# Tuning an antibody against a Legionella carbohydrate kinase

The starting design was an antibody Fv set against helices and adjoining loops of a PfkB family carbohydrate kinase from Legionella.

Target: MTKIICLGGITVDRKLTPTHQLQLGTSNPVAALSTFGGVAHNVAKNLALLTNNIQLCSVVGDDPEGIDIQKHLKSLGIAIKNILTIPQQKTAHYDVLLDHEGELYIALADMEILSIYLFRNLLNPGKNGLMGILYFWIPIYQSLLLSMP

Starting design: VH: EVQLQESGPSLVKPSQTLSLTCSVTGDSVTSGYWSWIRKFPGNKLEYMGYIEQDGDASYHPSLKSRISITRDTSKNQHYLQLSSVTTEDTATYYCANLHQGYWGEGTLVTVSA VL: DIVLTQSPATLSVTPGDSVSLSCRASQSTSSLLHWYQQKSHESPRLLIKYSNIRASGIPSRFSGSGSGTDFTLSINSVETEDFGMYFCQQLYSDAYTFGGGTKLEIK

Backbone model:
């Protein structure tokens, strides 16, 4: 059975759509749509629709979003044993605010957890540091090799 | 082709432990999530629990005190044990992978004095 | 537990009719809901994954829609092999649950 390991980021993506023209310096009511994103996540999700042996190697915070991501991955049949939970960190997220006509107004990104993870593992050499680097750089290469009989 | 086959006794007495085996061919029990589901008379389906890639199991809270799901990777099998059975546990038992839609043929287990 | 309520309990139709089966959840499941068919003396057959994705080998006359709490399985032009039981199942919580089923029968 082919084993596929996806390595990379997973994010909470929010699209915020106001009903009226945006007014700076005050609250603006919006409709929010929240989804899970990230390139490695999107690849793993699509592969999990086709095959049973998918793993995602990534990082999440110890926040509610990190818990929700793990539930989401399990519901897709994706193995989560290599999802690292970083204490006292927020799960990566990406917020897009649209204007009332649906055009991009501003995008806000908090991806600090990925940088902190890499720095901690590189600056603390040993078992965890080496494994952290491998988790983020193992591409689909193993998938191509194992899918070719 | 992935195939699942349940095996075990068709009759169990109250207070005993029900033990069933799921034999998997065409896929590994260490790949994905492998579940037990039962169907009661009257067509009610009940999820019981699963075992995941690392061998950790998760159980429905209503069964947590009586259920155990384990596996043997060398035989490519996973197992259901349900203790202290009553006539209310009479059902057709299935093993499955709910994400890929693999189901066994099911085995009827009757709990009767 | 998330309760899944299917309606109607029984749906009597003539081959060629188009039908919709409803599954309503007691709380949001996002789109983490499967649809199954089970004919007499057979194992459940996965029809629709995650609300709207047809499983491999499922005819195009089957489709799913909905999100959150309200989900629909649609069968366009029912064929004689389609009669049987239909169940929904949520995968949002680790305590997965099934609906009570809808029986699709010939009129």
């Amino acid at each position: 059975m082919t084993k596929i390991i996806c390595l990379g980021g997973i994010t909470v993506d929010r699209k915020l759509t106001p009903t009226h023209q945006l007014q700076l310096g005050t609250s603006n009511p919006v409709a929010a749509l929240s989804t899970f994103g990230g390139v490695a996540h999107n690849v793993a999700k699509n592969l999990a629709l086709l095959t049973n042996n998918i793993q995602l190697c990534s990082v999440v915070g110890d926040d509610p979003e990190g818990i929700d991501i793990q539930k989401h991955l399990k519901s897709l049949g994706i193995a989560i044993k290599n999802i690292l939970t970083i204490p006292q960190q927020k799960t990566a997220h990406y917020d897009v605010l649209l204007d009332h006509e649906g055009e991009l107004y501003i995008a806000l990104a908090d991806m600090e957890i990925l940088s902190i993870y890499l720095f901690r593992n590189l600056l603390n050499p040993g078992k965890n540091g080496l494994m952290g680097i491998l988790y983020f750089w193992i591409p689909i290469y193993q998938s191509l090799l194992l899918s070719m009989p | 082709e992935v195939q699942l086959q349940e095996s075990g006794p068709s009759l169990v007495k109250p207070s005993q432990t029900l033990s069933l085996t799921c034999s998997v061919t065409g896929d590994s029990v260490t790949s994905g999530y492998w579940s037990w589901i039962r169907k009661f008379p009257g067509n009610k389906l009940e999820y019981m629990g699963y075992i995941e890639q690392d061998g950790d199991a998760s159980y429905h809270p209503s069964l947590k005190s009586r259920i155990s799901i384990t596996r043997d990777t060398s035989k490519n099998q996973h197992y259901l044990q349900l203790s202290s059975v009553t006539t209310e546990d009479t059902a057709t038992y299935y093993c499955a992978n709910l994400h890929q839609g693999y189901w066994g043929e099911g085995t009827l287990v009757t709990v009767s004095a | 537990d998330i309760v899944l309520t299917q309606s109607p309990a029984t749906l009597s139709v003539t081959p060629g009719d188009s039908v919709s089966l409803s599954c309503r959840a007691s709380q949001s499941t996002s789109s983490l809901l499967h649809w199954y068919q089970q004919k007499s003396h057979e194992s459940p057959r996965l029809l629709i994954k995650y609300s709207n994705i047809r499983a491999s080998g499922i005819p195009s006359r089957f489709s799913g829609s909905g999100s959150g709490t309200d989900f629909t399985l649609s069968i366009n032009s029912v064929e004689t092999e389609d009669f049987g039981m239909y169940f929904c199942q949520q995968l949002y919580s680790d305590a997965y649950t099934f609906g009570g089923g809808t029986k699709l029968e010939i009129k």

H: and L: mark the antibody's heavy and light chains, each numbered sequentially, and residues without a prefix belong to the target. All structures and outcomes here were computed from modelled interfaces, not measured.

H:Tyr33 lay against Lys74, Gly77 and Ile78, while H:His99 followed the stretch from Lys74 to Gly77. H:Asp27, H:Ser31 and H:Asn97 hydrogen-bonded to Asn52, and L:Tyr50 rested on Leu49, Ser75 and Leu76. Each candidate was made from, and compared with, the best design so far, called the parent.

## 1. L:Ser51→Ala

This change left predicted affinity about the same. Neither side chain at this CDR-L2 position made steady contact with the target, although H:His99 gained a hydrogen bond to the Gly77 backbone.

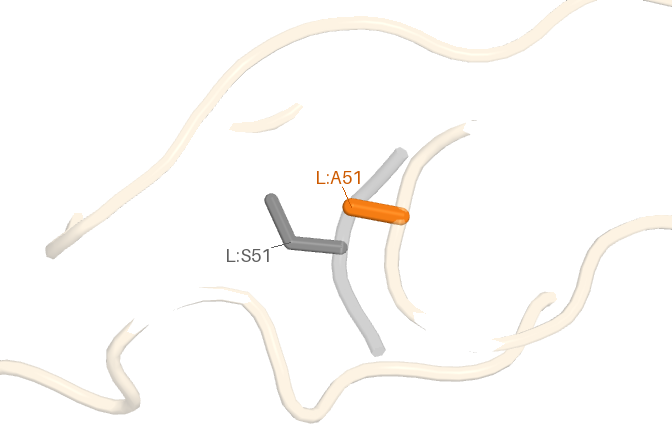
L:Ser51→Ala is shown with the old side chain gray and the new one orange; target residues, otherwise blue, are too distant to appear. Here and below, any dashes link polar atoms that lie close in one sampled model; a bond that most other predictions lack is treated as absent in the text.

## 2. H:Tyr50→Leu/H:Asn97→His/L:Leu91→Gln/L:Tyr96→Phe

This candidate was predicted to bind far more weakly. In the parent, H:Asn97 bonded to Asn52, and the other replaced residues grazed Lys74 or Ser75. The candidate could not be placed reliably on the target, so its contacts offered no explanation.

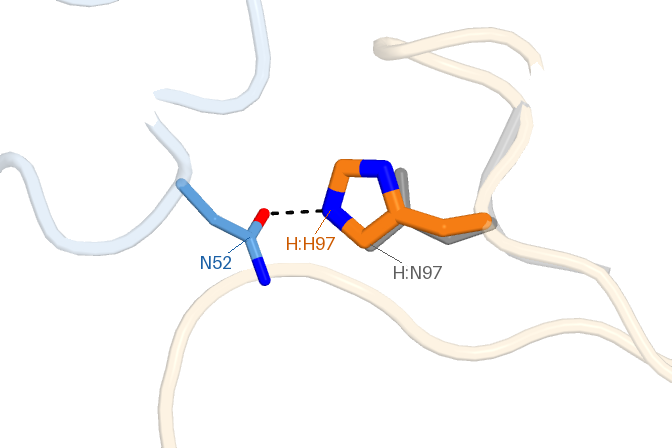
H:Asn97→His is shown beside Asn52.

## 3. H:Tyr33→Gln/H:Asn97→Asp

The pair underperformed in silico. Aspartate kept the bond to Asn52. Glutamine touched Gly77 and bonded to the Lys74 backbone, but lacked tyrosine's packing against Lys74 and Ile78 and its bond to the Ile78 backbone. Losing the broad aromatic ring was a plausible cause, though neither change was tested alone.

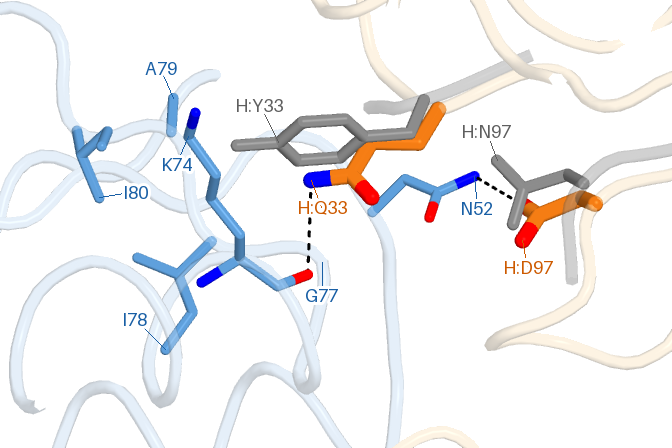
H:Tyr33→Gln/H:Asn97→Asp appears with Asn52, Lys74, Gly77 and Ile78.

## 4. L:Ser31→Glu/L:Leu32→Ser

Predicted affinity was higher, and this candidate became the parent. Where leucine had only leaned on Ser75, L:Ser32 formed a hydrogen bond, a natural match for a small hydroxyl side chain. L:Glu31, like the serine before it, made no steady contact. Elsewhere, L:Tyr92 settled against Lys71 and L:Asp94 formed a salt bridge with Lys74, so part of the benefit may have been indirect.

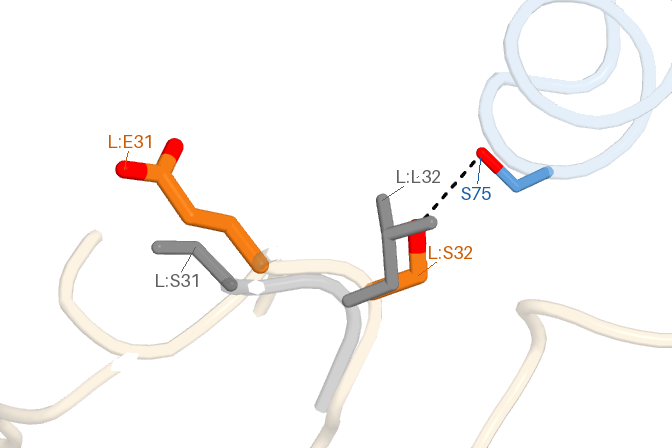
L:Ser31→Glu/L:Leu32→Ser is shown with Ser75.

## 5. H:Asp27→Glu/L:Leu91→Val

The predicted effect was negative. The longer glutamate kept the Asn52 bond and added packing against Met1 and Asn52, while valine, like leucine, only brushed Ser75. However, L:Tyr50 lost its packing against Ser75, as did L:Tyr92 against Lys71. These losses may have outweighed the gains.

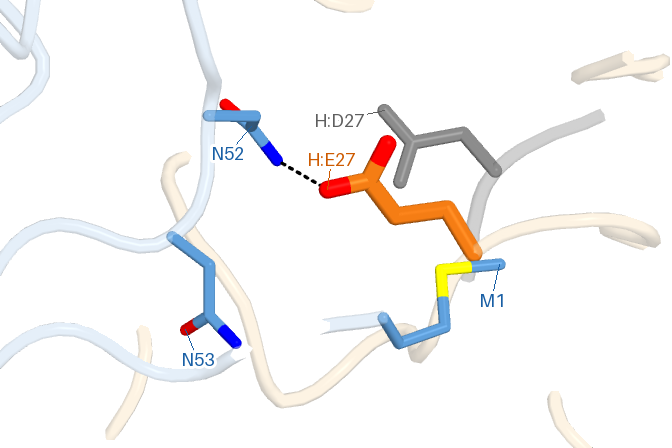
H:Asp27→Glu appears with Met1, Asn52 and Asn53.

## 6. H:His99→Val/L:Tyr96→Glu

By the model, this candidate was far less likely to bind. Valine still lay against Leu76 and Gly77 but lost histidine's contact with Ser75 and its bond to the Lys74 backbone. H:Asn97 also let go of Asn52. Glutamate, like tyrosine, scarcely reached Lys74, possibly leaving a poorly compensated charge at the interface.

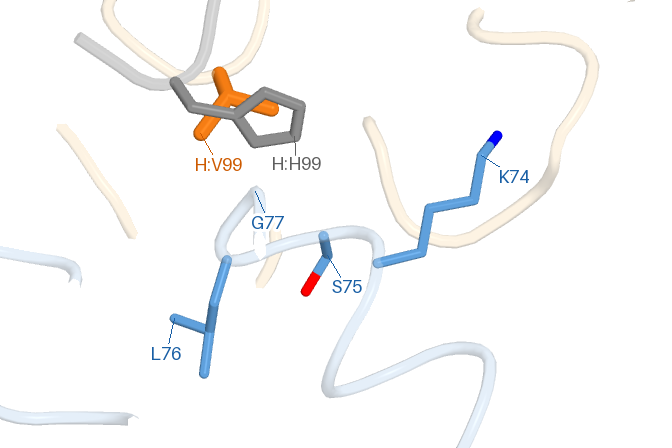
H:His99→Val is shown with Lys74, Ser75, Leu76 and Gly77.

## 7. H:Gln53→Ile

Predicted binding was essentially unchanged. Both the polar glutamine and the hydrophobic isoleucine rested on Ala79, suggesting that this CDR-H2 contact did not depend on the amide.

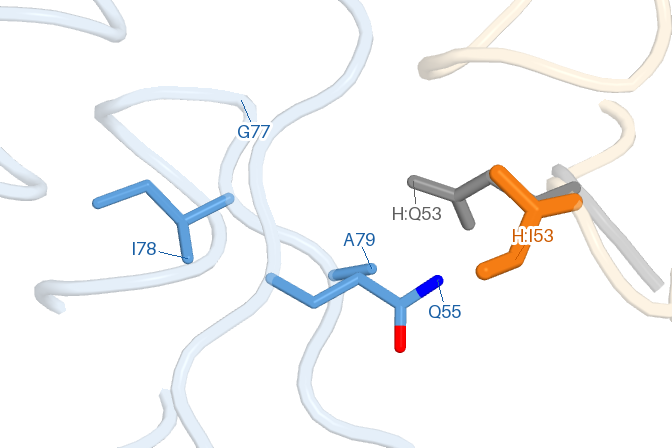
H:Gln53→Ile appears near Gln55, Gly77, Ile78 and Ala79.

## 8. L:Tyr92→Trp

This candidate was predicted to bind more tightly and became the parent. Tyrosine had touched only Lys71, whereas tryptophan spread across Asp68, Lys71 and His72. This CDR-L3 change came alone and so earned the credit, probably because the larger ring system covered more of the helix face.

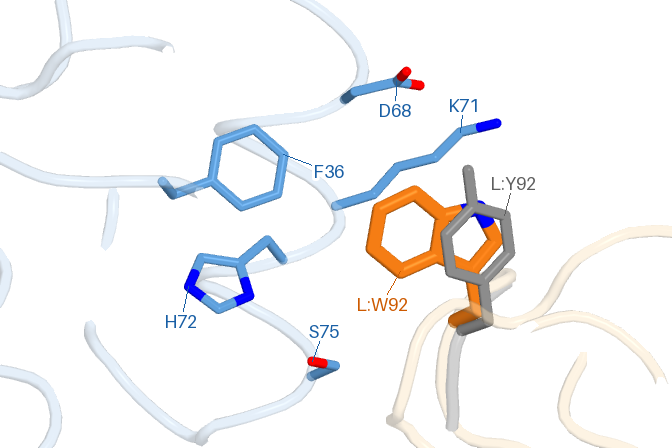
L:Tyr92→Trp is shown with Phe36, Asp68, Lys71, His72 and Ser75.

## 9. H:Asp27→Asn/L:Leu91→Ile

The pair performed about as well as the parent in silico. Asparagine kept the Asn52 bond but left Met1, and isoleucine drew back from Ser75. Asn52 lost its bond to H:Asn97 while gaining bonds to the H:Ser31 and H:Gly32 backbones, a trade that may have evened out.

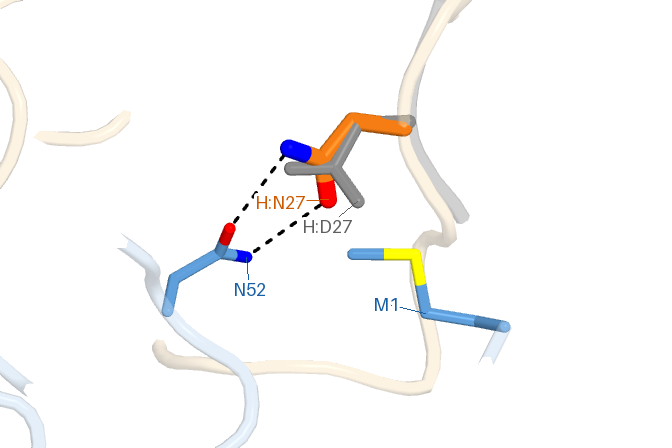
H:Asp27→Asn appears beside Met1 and Asn52.

## 10. H:His99→Pro/L:Trp92→Tyr

Predicted affinity was lower. Proline stayed against Leu76 and Gly77 but gave up Ser75 and the Lys74 backbone bond. Tyrosine bonded to Asp68 and touched Lys71, without tryptophan's broader packing. Given candidate 8, the return to tyrosine was the likelier cause.

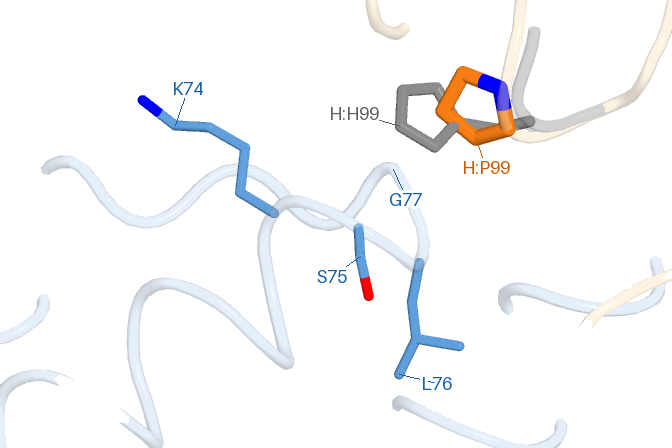
H:His99→Pro is shown with Lys74, Ser75, Leu76 and Gly77.

## 11. H:Ser58→Tyr/H:His99→Pro

The predicted effect was neutral. Neither H:Ser58 nor its replacement engaged the target steadily. Proline shed the same contacts as before, while H:Ser31 and H:Gln100 again gained contact with Asn52. This suggested that proline was tolerated, strengthening the case against tyrosine in candidate 10.

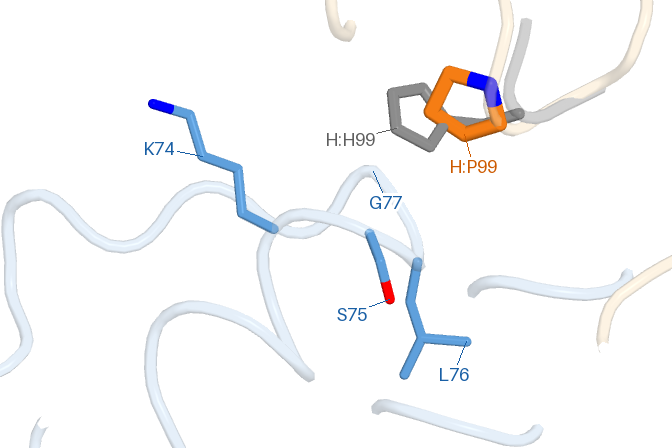
H:His99→Pro appears beside the stretch from Lys74 to Gly77.

## 12. H:Ala57→Ile/L:Arg54→Leu

These changes made little difference to predicted affinity. Neither position had a steady target contact before or after, so the added hydrophobic surface apparently found nothing to cover.

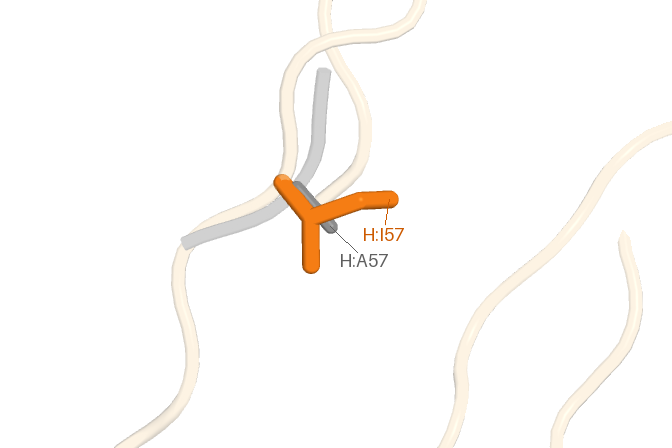
H:Ala57→Ile is shown with no target residue close enough to draw.

## 13. H:Gly32→Thr/L:Leu91→Asp

This candidate underperformed badly in silico. Threonine pressed against Asn52, which glycine had only skimmed, and aspartate kept leucine's contact with Ser75. Despite some gains elsewhere, H:Asn97 lost its Asn52 bond, and H:His99 lost its hold on Lys74 and Ser75. Crowding near Asn52 or partial burial of the new charge could have been responsible.

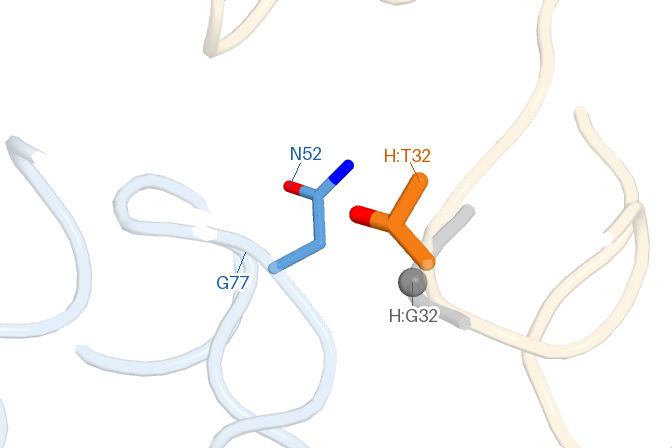
H:Gly32→Thr appears with Asn52 and Gly77.

## 14. H:His99→Pro/L:Thr29→Val/L:Arg54→Leu/L:Tyr96→Arg

The combination outperformed the parent in silico, and all four changes were carried forward. L:Arg96 hydrogen-bonded to the Lys74 backbone, where tyrosine had made no steady contact. Proline kept the packing against Leu76 and Gly77 but cannot donate a hydrogen bond, so the long arginine may have taken over that job from histidine.

L:Val29 and L:Leu54, like their predecessors, had no steady target contact. H:Ser28 reached Met1, and the H:Ser31 and H:Gly32 backbones bonded to Asn52. Arginine was a plausible contributor, but no candidate isolated it.

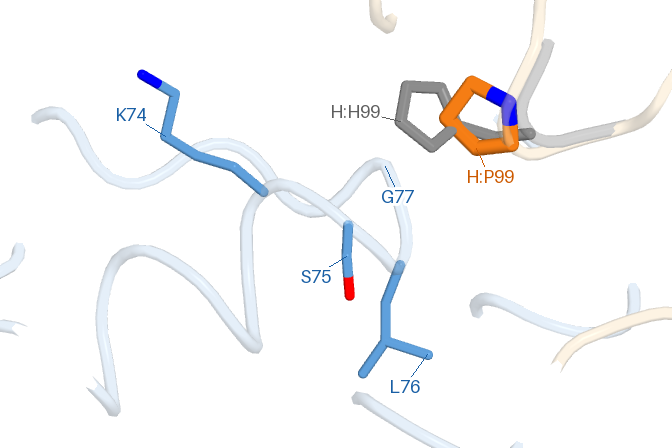
H:His99→Pro is shown alongside Lys74, Ser75, Leu76 and Gly77.

## 15. L:Ser51→Ala

On the new parent, this change again left predicted binding about level. As in candidate 1, neither residue engaged the target steadily.

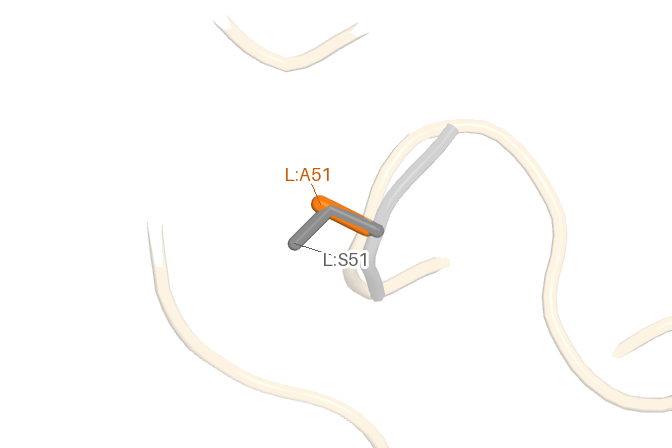
L:Ser51→Ala appears with no target residue in drawing range.

## 16. H:Ala57→Ile/L:Ser51→Ala

By the model, this candidate was about as likely to bind as the parent. Both positions remained without steady contacts. H:Ser28 left Met1 and H:Gly32 lost its Asn52 bond, suggesting that those interactions contributed little.

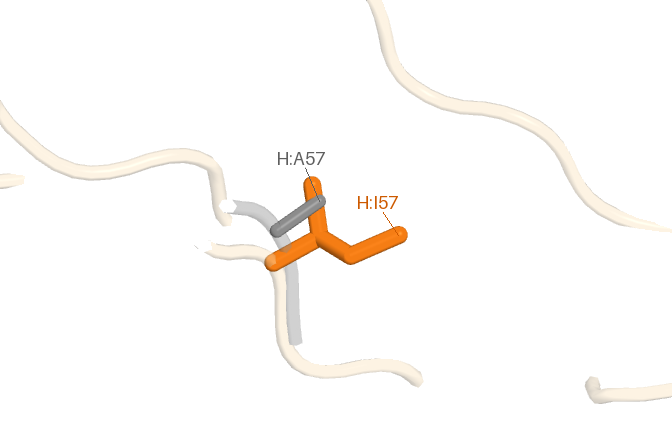
H:Ala57→Ile is shown without any nearby target residue.

## 17. H:Glu52→Asp

Predicted affinity held steady, and the parent was kept. H:Glu52 had formed a salt bridge with Lys74 in the starting design but had no steady contact in this parent, and neither did the shorter aspartate. The contacts lost in candidate 16 disappeared again, along with a bond from H:Tyr50 to Lys74, at no evident cost.

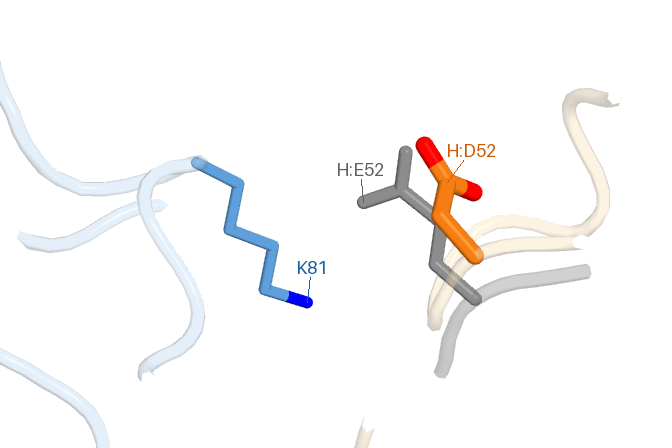
H:Glu52→Asp appears with Lys81.

## The resulting design

Candidate 14 was the best overall, with a confidently modelled interface and far higher predicted affinity than the start. It carried H:His99→Pro/L:Thr29→Val/L:Ser31→Glu/L:Leu32→Ser/L:Arg54→Leu/L:Tyr92→Trp/L:Tyr96→Arg.

Final design: VH: EVQLQESGPSLVKPSQTLSLTCSVTGDSVTSGYWSWIRKFPGNKLEYMGYIEQDGDASYHPSLKSRISITRDTSKNQHYLQLSSVTTEDTATYYCANLPQGYWGEGTLVTVSA VL: DIVLTQSPATLSVTPGDSVSLSCRASQSVSESLHWYQQKSHESPRLLIKYSNILASGIPSRFSGSGSGTDFTLSINSVETEDFGMYFCQQLWSDARTFGGGTKLEIK

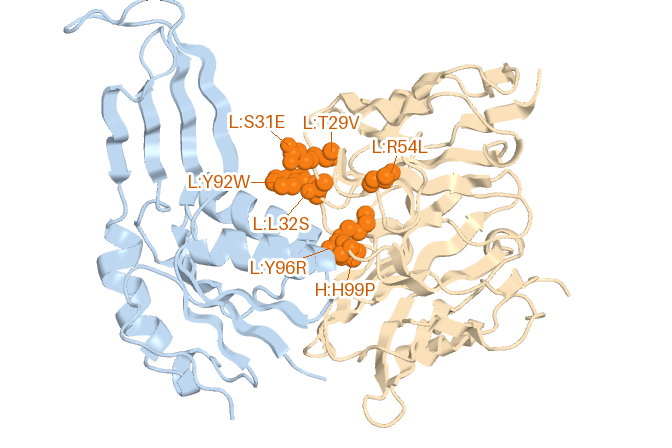
The final complex is shown with the target pale blue, the binder pale orange and the side chains that differ from the start as orange spheres.

## What this target wants from a binder

The predictions favored fuller engagement of the helix from Asp68 to Leu76. The clearest preference was for a large aromatic, L:Trp92, across Asp68, Lys71 and His72. Favored combinations also placed a small hydroxyl, L:Ser32, at Ser75 and a long hydrogen-bond donor, L:Arg96, at the Lys74 backbone. L:Asp94 paired with the Lys74 charge, and H:Pro99 covered Leu76 and Gly77.

Around these, the best design retained the aromatic H:Tyr33 and L:Tyr50, which combined packing with bonds to the target backbone. It also kept polar partners for Asn52 in H:Asp27 and H:Asn97, and for the Ala48 and Thr51 backbones in H:Gln100.

The predictions disfavored combinations that removed the H:Tyr33 ring, enlarged H:Gly32 or put an acid in place of L:Leu91 or L:Tyr96, although none of these changes was tested alone. Candidates that changed only positions without steady target contact brought no predicted gain.